# Reshaping a nanobody against a regulator of cell morphogenesis and NO signaling

The target was a regulator of cell morphogenesis and NO signaling from Gammaproteobacteria, and the sequence used may represent just one of its domains. The site was a largely helical surface with adjoining loops, where hydrophobic side chains lay among lysines and acidic residues.

Target sequence: MAYRDQPLGELALSIPRASALFRKYDMDYCCGGKQTLARAAARKELDVEVIEAELAKLAEQPIEKDWRSAPAGRNH

Starting nanobody, a VHH of 124 residues: QVQLQESGGGLEQAGDSLRLSCAASGLTDNTIGMGWFRQAPGKEREFVAYILLLGGSTYYTNSVKGRFTISRDNAKNTVYLQMNSLKPEDTAVYYCARIIRILRSGSRLSADYWGQGTQVTVSS

Predicted complex (target, then binder):
């Protein structure tokens, strides 16, 4: 399912730092985070394709502390 | 207050390389990216490249693809433009800008703070 068709709340759970990205765009969790990314972007006149590309990049990147840090463990 | 300071401009020969730096301070959480723009004498300011701060995605205007690279120091609020294979057509004042939105209609970039610019001159 394309990211644009997924609810913001589900994207925030599945993609690291997606909630930080949504905060940068001032995308409030309308309706308990159930609105889709496409609808949220349209309400702000944002280019949803750029936001989808950013989400894809975030989904690809390992968290640096979990992947390359000393054995201090993961941080969320 | 957002402050942007470009540096690294100069006079180069065609085929040479040059690296510009943009030191930023006062960026807020609503900052999505940083970009480089340029303005040649008698021309409108044009987009060159931008980098998105959270995921690191980069975008370039067609005339500089493959020659210019935008990058960011993750430990600092500093953005770089590495300019390789310089051409006389690259002669311009280069401006660093803060990007707050990328919009679908009309304008692709919303930039609200600009540096004072650094001159790049490329002779043939």
């Amino acid at each position: 399912m394309a990211y644009r068709d997924q609810p913001l709340g589900e994207l925030a759970l599945s993609i690291p730092r997606a909630s930080a990205l949504f905060r940068k765009y001032d995308m409030d969790y309308c309706c308990g985070g159930k609105q889709t990314l496409a609808r949220a972007a349209a309400r702000k006149e944002l280019d949803v394709e750029v936001i989808e590309a950013e989400l894809a990049k975030l989904a690809e990147q390992p968290i640096e502390k979990d992947w390359r840090s000393a054995p201090a463990g993961r941080n969320h | 207050q957002v402050q942007l300071q470009e540096s690294g401009g100069g006079l180069e020969q065609a085929g040479d390389s040059l690296r510009l730096s943009c030191a930023a301070s006062g960026l807020t959480d609503n900052t999505i990216g940083m970009g480089w723009f340029r303005q040649a004498p008698g021309k409108e300011r044009e987009f060159v490249a931008y980098i998105l701060l959270l995921g690191g995605s980069t975008y370039y205007t067609n005339s500089v693809k493959g020659r210019f690279t935008i990058s960011r120091d993750n430990a600092k609020n500093t953005v770089y433009l590495q300019m390789n294979s310089l051409k006389p057509e690259d002669t311009a004042v280069y401006y660093c800008a803060r990007i707050i939105r990328i919009l679908r209609s009309g304008s692709r970039l919303s930039a609200d703070y600009w540096g004072q610019g650094t001159q790049v001159t490329v002779s043939s």

Numbering runs sequentially along each chain, without an antibody scheme. All structures and outcomes here are a model's predictions, plausible but never checked by experiment. Each mutant was made from the best design up to that point, called the parent sequence, and compared with it.

## Mutant 1: position 52

The first mutation was L to R at position 52, in CDR2, where the leucine rested against the target's E54. The mutant ranked far lower, and the model could not place it reliably on the target. Arginine beside glutamate looks attractive on paper, but this spot may have needed a compact, nonpolar side chain more than a complementary charge.

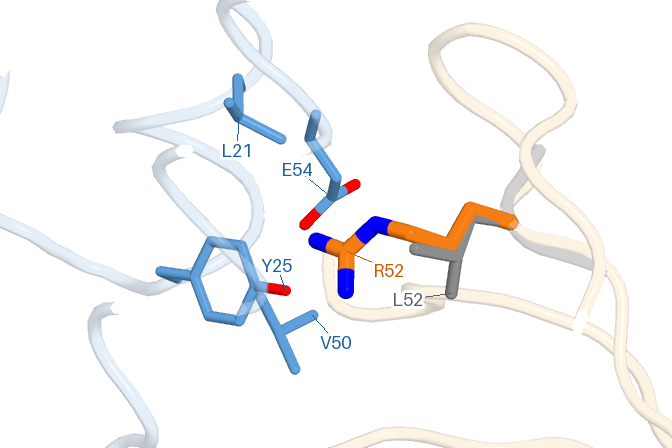
L to R at position 52, overlaid on the parent's pose near target L21, Y25, V50 and E54, with the old side chain gray, the new one orange and target residues blue. Throughout, dashed lines are the polar contacts of just the one model drawn; the text goes by what most predictions agree on, which may be fewer bonds.

## Mutant 2: position 101

In CDR3, R101 hydrogen-bonded to the backbone of the target's K24 and lay against its Y25 and L46. Changing R to Y at position 101 was predicted to weaken binding severely. No dependable binding mode emerged. Arginine offers a long, flexible stem for packing and a tip that donates hydrogen bonds, and a rigid ring probably could not do both jobs here.

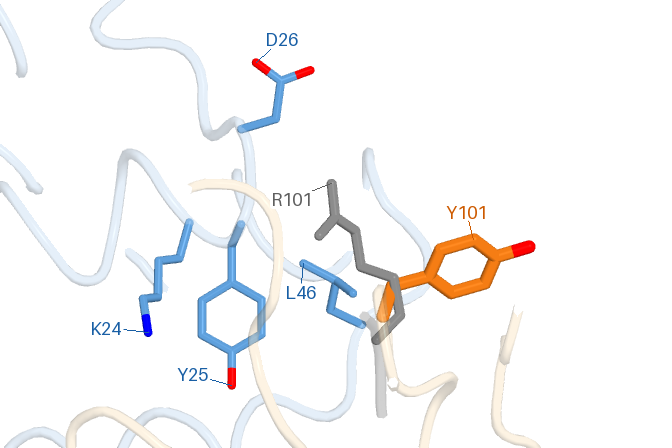
R to Y at position 101, with target K24, Y25, D26 and L46.

## Mutant 3: position 57

The CDR2 residue S57 only grazed the target's A53 and K57. With S changed to D at position 57, predicted affinity decreased sharply, and the pose became uncertain. Although the target's lysine was nearby, so was its E54, and repulsion between the carboxylates is a plausible explanation.

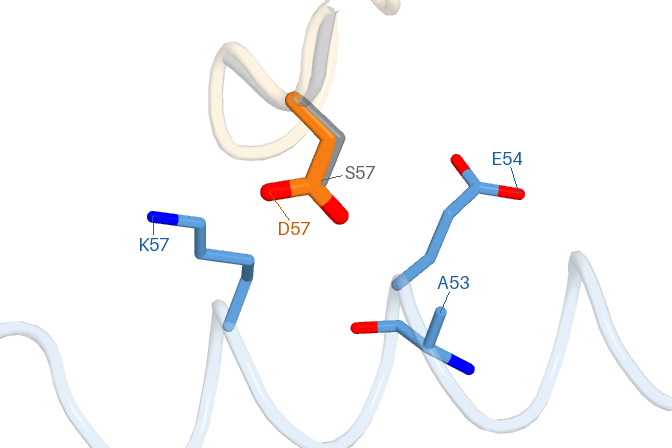
S to D at position 57, overlaid on the parent's pose beside target A53, E54 and K57.

## Mutant 4: position 108

This mutant carried R to H at position 108, a CDR3 residue with no persistent contact to the target. It was disfavored by the calculation and had no well-defined docking. The contacts did not explain this, though losing a positive charge near an acidic part of the target may have mattered.

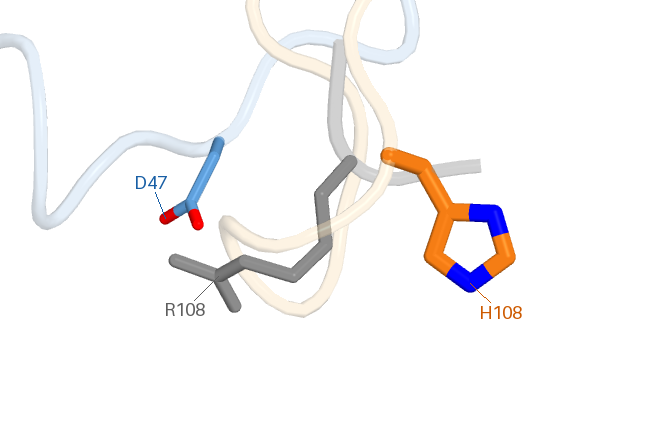
R to H at position 108, overlaid on the parent's pose with target D47.

## Mutant 5: position 29

In CDR1, D29 made a backbone hydrogen bond to the target's K24. The mutation D to Y at position 29 was predicted to diminish binding greatly, leaving the nanobody's placement unresolved. Tyrosine has the same backbone groups, so the effect was perhaps indirect: the aspartate may have helped set the shape of the loop.

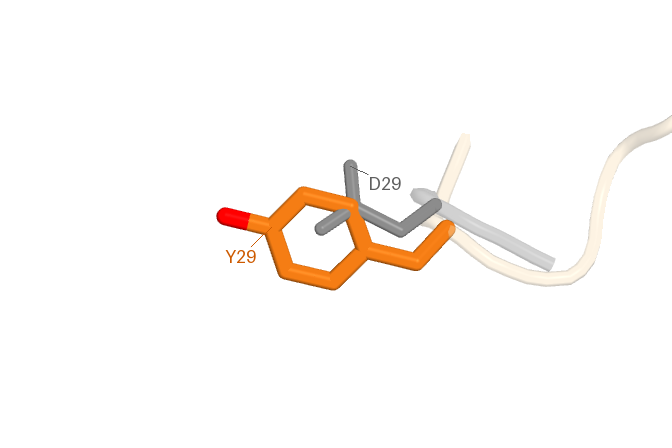
D to Y at position 29, overlaid on the parent's pose, with no target residue close enough to draw.

## Mutant 6: position 104

Next came R to L at position 104. This CDR3 arginine lay along the target's A42, E45 and D47, and its main chain hydrogen-bonded to that of E45. The calculation strongly disfavored the mutant and found no convincing pose. Leucine kept some aliphatic bulk but lost the positive charge, which presumably suited the acidic target loop.

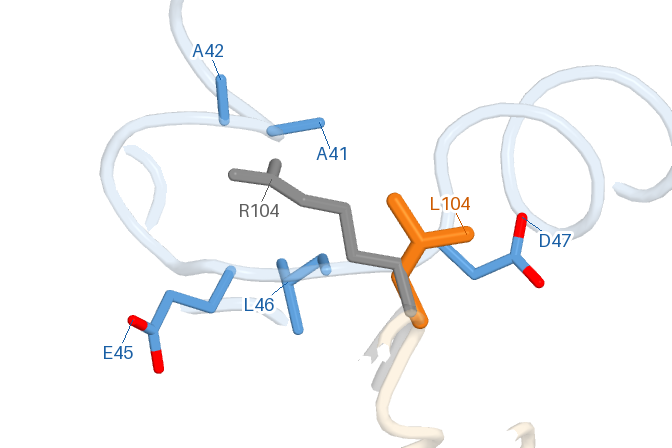
R to L at position 104, overlaid on the parent's pose among target A41, A42, E45, L46 and D47.

## Mutant 7: positions 31 and 102

Here T to V at position 31 was combined with I to Y at position 102. In CDR1, T31 made a backbone hydrogen bond to the target's K24, while I102 in CDR3 paired its backbone with the target's D47 and touched its V50. The pair ranked lower, without a trustworthy model of the complex. Losing the threonine hydroxyl could have unsettled CDR1, or tyrosine could have crowded the target's valine; the effects could not be separated.

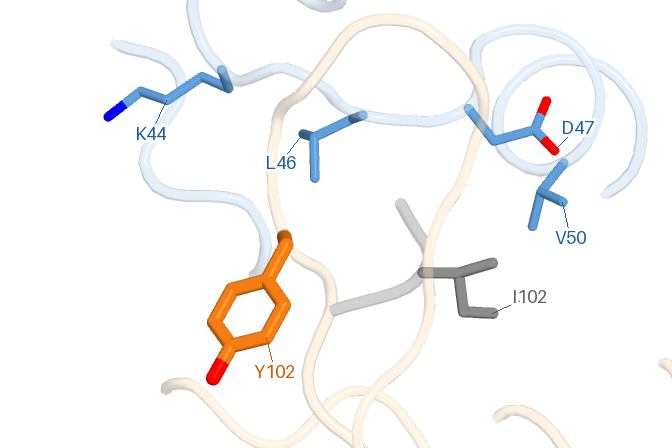
I to Y at position 102, overlaid on the parent's pose near target K44, L46, D47 and V50.

## Mutant 8: positions 31 and 54

The mutations were T to I at position 31 and L to S at position 54. The nanobody's T31 bonded through its backbone to the target's K24, and its L54, in CDR2, nestled among the target's A20, L21, K24 and L58. Predicted affinity decreased steeply, and the docking was unreliable. Serine would leave that hydrophobic patch poorly covered, but the lost hydroxyl at position 31 may also have contributed.

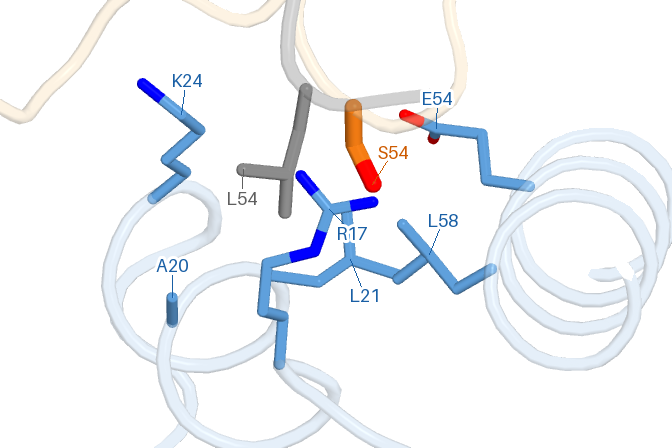
L to S at position 54, overlaid on the parent's pose with target R17, A20, L21, K24, E54 and L58.

## Mutant 9: positions 101 and 103

This CDR3 mutant joined R to G at position 101 with L to V at position 103. The arginine engaged the target's K24, Y25 and L46, whereas the leucine only brushed the target loop from K44 to D47. The combination was predicted to weaken binding, and no clear pose was found. Glycine, like tyrosine earlier, removed the arginine's bonding tip, a likely cost, although the valine's share remained unknown.

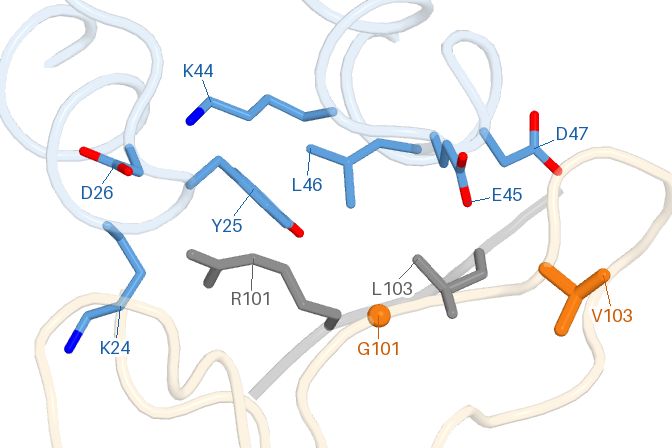
R to G at position 101 and L to V at position 103, with target K24, Y25, D26 and K44 through D47.

## Mutant 10: position 59

The CDR2 residue Y59 had only marginal contact with the target's A53. Changing Y to G at position 59 was predicted to boost binding greatly, and this mutant became the parent sequence. The glycine had no lasting contact of its own, but the nanobody's S57 now packed against the target's E54. Removing the bulky ring probably let CDR2 settle more closely onto the helix.

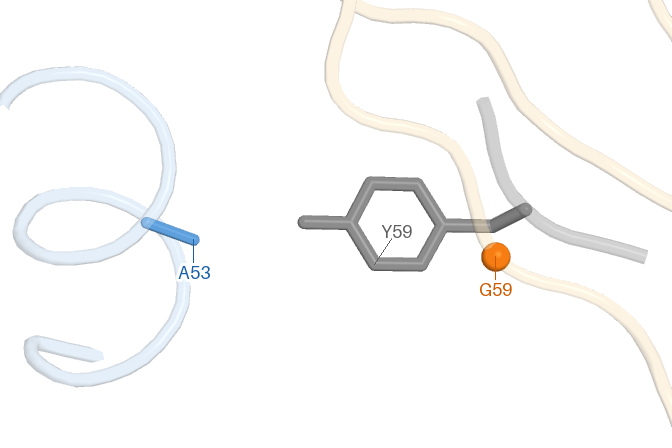
Y to G at position 59, with target A53.

## Mutant 11: positions 57 and 106

S to T at position 57 came together with G to P at position 106. In the parent sequence, S57 leaned on the target's E54 and hydrogen-bonded to it through both backbone and side chain; G106, in CDR3, had no steady partner. The mutant ranked higher, and both mutations were carried forward.

Threonine preserved the serine's interactions, and proline made no sustained target contact. Unlike the earlier aspartate, threonine retained a neutral hydroxyl suited to bonding with glutamate. Either residue might have helped by stiffening its loop, but neither was tested alone.

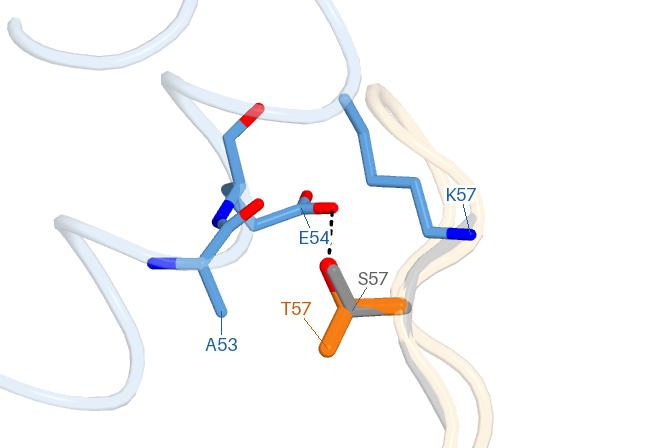
S to T at position 57, beside target A53, E54 and K57.

## Mutant 12: position 56

The backbone of G56, in CDR2, hydrogen-bonded to the target's E54. With G changed to D at position 56, predicted affinity decreased. The aspartate held no stable contact, and the nanobody's G55 and T57 also lost their hydrogen bonds to that glutamate. In CDR3, R104 gained packing against the target's E45 and S107 bonded to its D47, evidently without compensating. An acidic side chain probably repelled the target's E54, distorted the glycine-rich turn, or both.

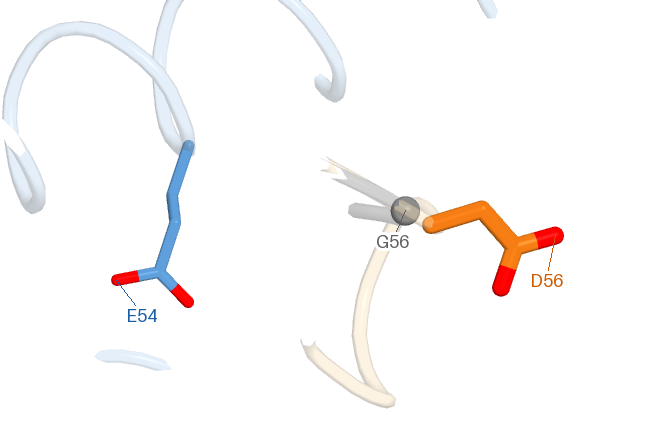
G to D at position 56, with target E54.

## Mutant 13: position 55

The neighboring G55 also made a backbone hydrogen bond to the target's E54. The mutation G to A at position 55 was disfavored by the calculation. Alanine touched the target's E54 and L58 and formed a backbone hydrogen bond to its Q61, but the bonds from the nanobody's G55, G56 and T57 to E54 disappeared. Even a methyl group apparently shifted the turn, trading a coordinated grip for less useful contacts.

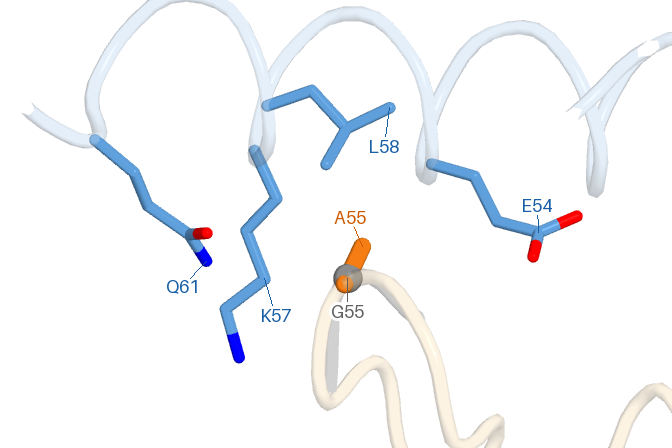
G to A at position 55, with target E54, K57, L58 and Q61.

## Mutant 14: positions 50 and 54

Y to W at position 50 was paired with L to V at position 54, both in CDR2. The tyrosine just skimmed the target's V50, and the leucine sat against the target's R17, A20, L21 and L58. This mutant was predicted to diminish binding.

Tryptophan stayed on the fringe of the interface. Valine kept contact with the target's L21 and L58 and picked up K24, but no longer reached R17 or A20. As with serine, a shorter side chain may have underfilled the patch, though the tryptophan could have been responsible too.

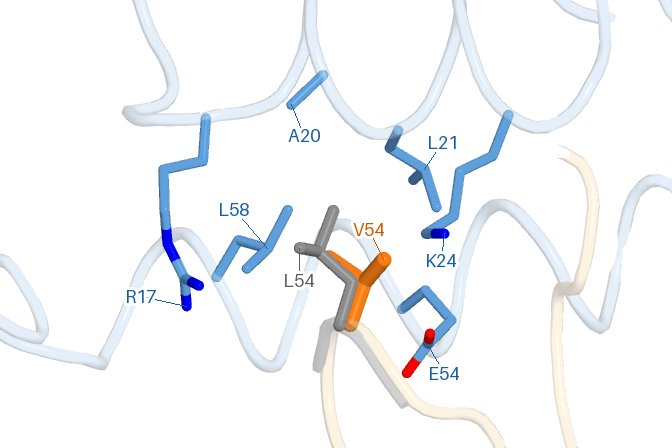
L to V at position 54, among target R17, A20, L21, K24, E54 and L58.

## Mutant 15: positions 29 and 56

This mutant combined D to P at position 29 with G to E at position 56. The original residues made backbone hydrogen bonds to the target's K24 and E54, respectively. It ranked much lower and could not be docked with any certainty. Proline may have reshaped CDR1, while glutamate again put a negative charge near the target's E54. Replacements at each position had already been disfavored alone, so both were suspects.

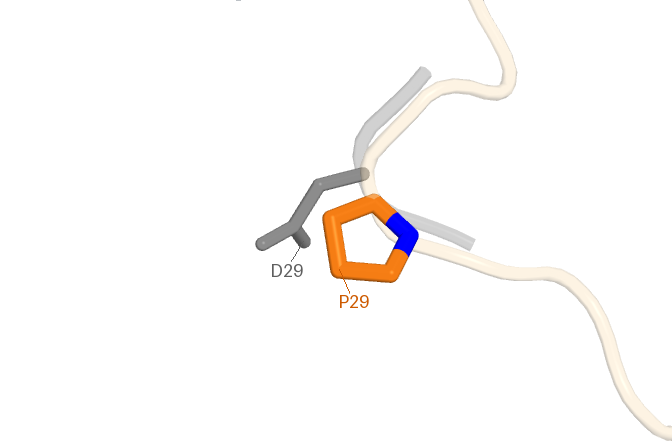
D to P at position 29, with no target residue near enough to be shown.

## Mutant 16: position 100

The mutation was I to L at position 100, a CDR3 residue that made no consistent contact with the target. It was predicted to strengthen binding and was kept. Leucine did not engage the target either, so the contacts offered no explanation. Moving the side chain's branch away from the backbone may have eased the conformation leading into R101 and I102 of the nanobody.

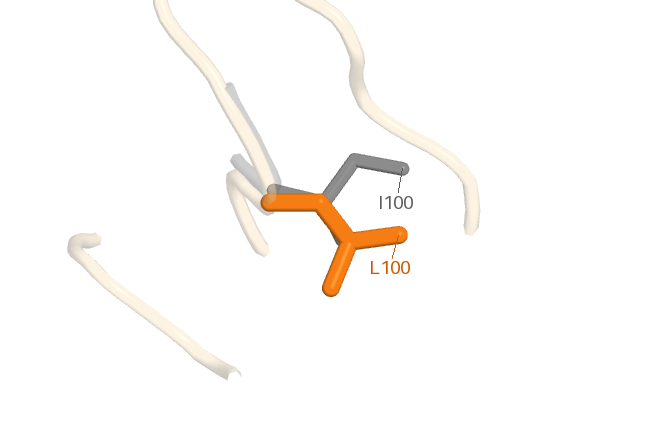
I to L at position 100, with no target residue close enough to draw.

## The resulting design and what the target wants

Mutant 16 was the best design overall. It ranked far higher than the start and had a confidently predicted interface. It carried S to T at position 57, Y to G at position 59, I to L at position 100 and G to P at position 106.

Final sequence: QVQLQESGGGLEQAGDSLRLSCAASGLTDNTIGMGWFRQAPGKEREFVAYILLLGGTTGYTNSVKGRFTISRDNAKNTVYLQMNSLKPEDTAVYYCARILRILRSPSRLSADYWGQGTQVTVSS

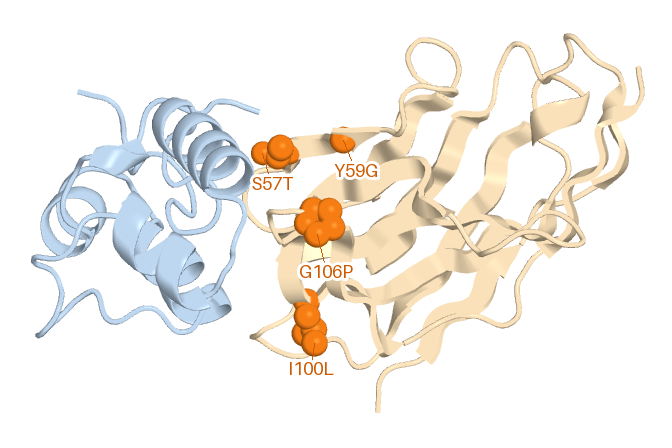
The whole final complex, with the target pale blue, the nanobody pale orange and side chains that differ from the start as orange spheres.

The predictions favored a CDR2 fitted closely around the target's E54. That meant leucine at nanobody position 52 for packing, glycines at 55 and 56 for backbone hydrogen bonds, a small hydroxyl side chain at 57, and glycine in place of the bulky tyrosine at 59. The nanobody's L54 covered the target's A20, L21 and L58, and a full-length hydrophobic side chain appeared preferable there.

In CDR3, the calculations favored arginine at 101, reaching the backbone of the target's K24, and at 104, beside the acidic loop. The nanobody's I102 and R104 paired their backbones with the target's D47 and E45, while its L103 lay against the target's E45 and L46. In CDR1, D29 and T31 held the target's K24 through backbone bonds and I32 rested on its Y25, and no mutant altering that loop was favored. Away from the contacts, the preferred design had leucine at 100, proline at 106 and the original arginine at 108.

The model argued against acidic residues at nanobody positions 56 and 57, arginine at 52, even a small side chain at 55, and replacing the CDR3 arginines that were tested. Above all, it favored preserving the existing anchors and giving CDR2 room to meet the target's E54.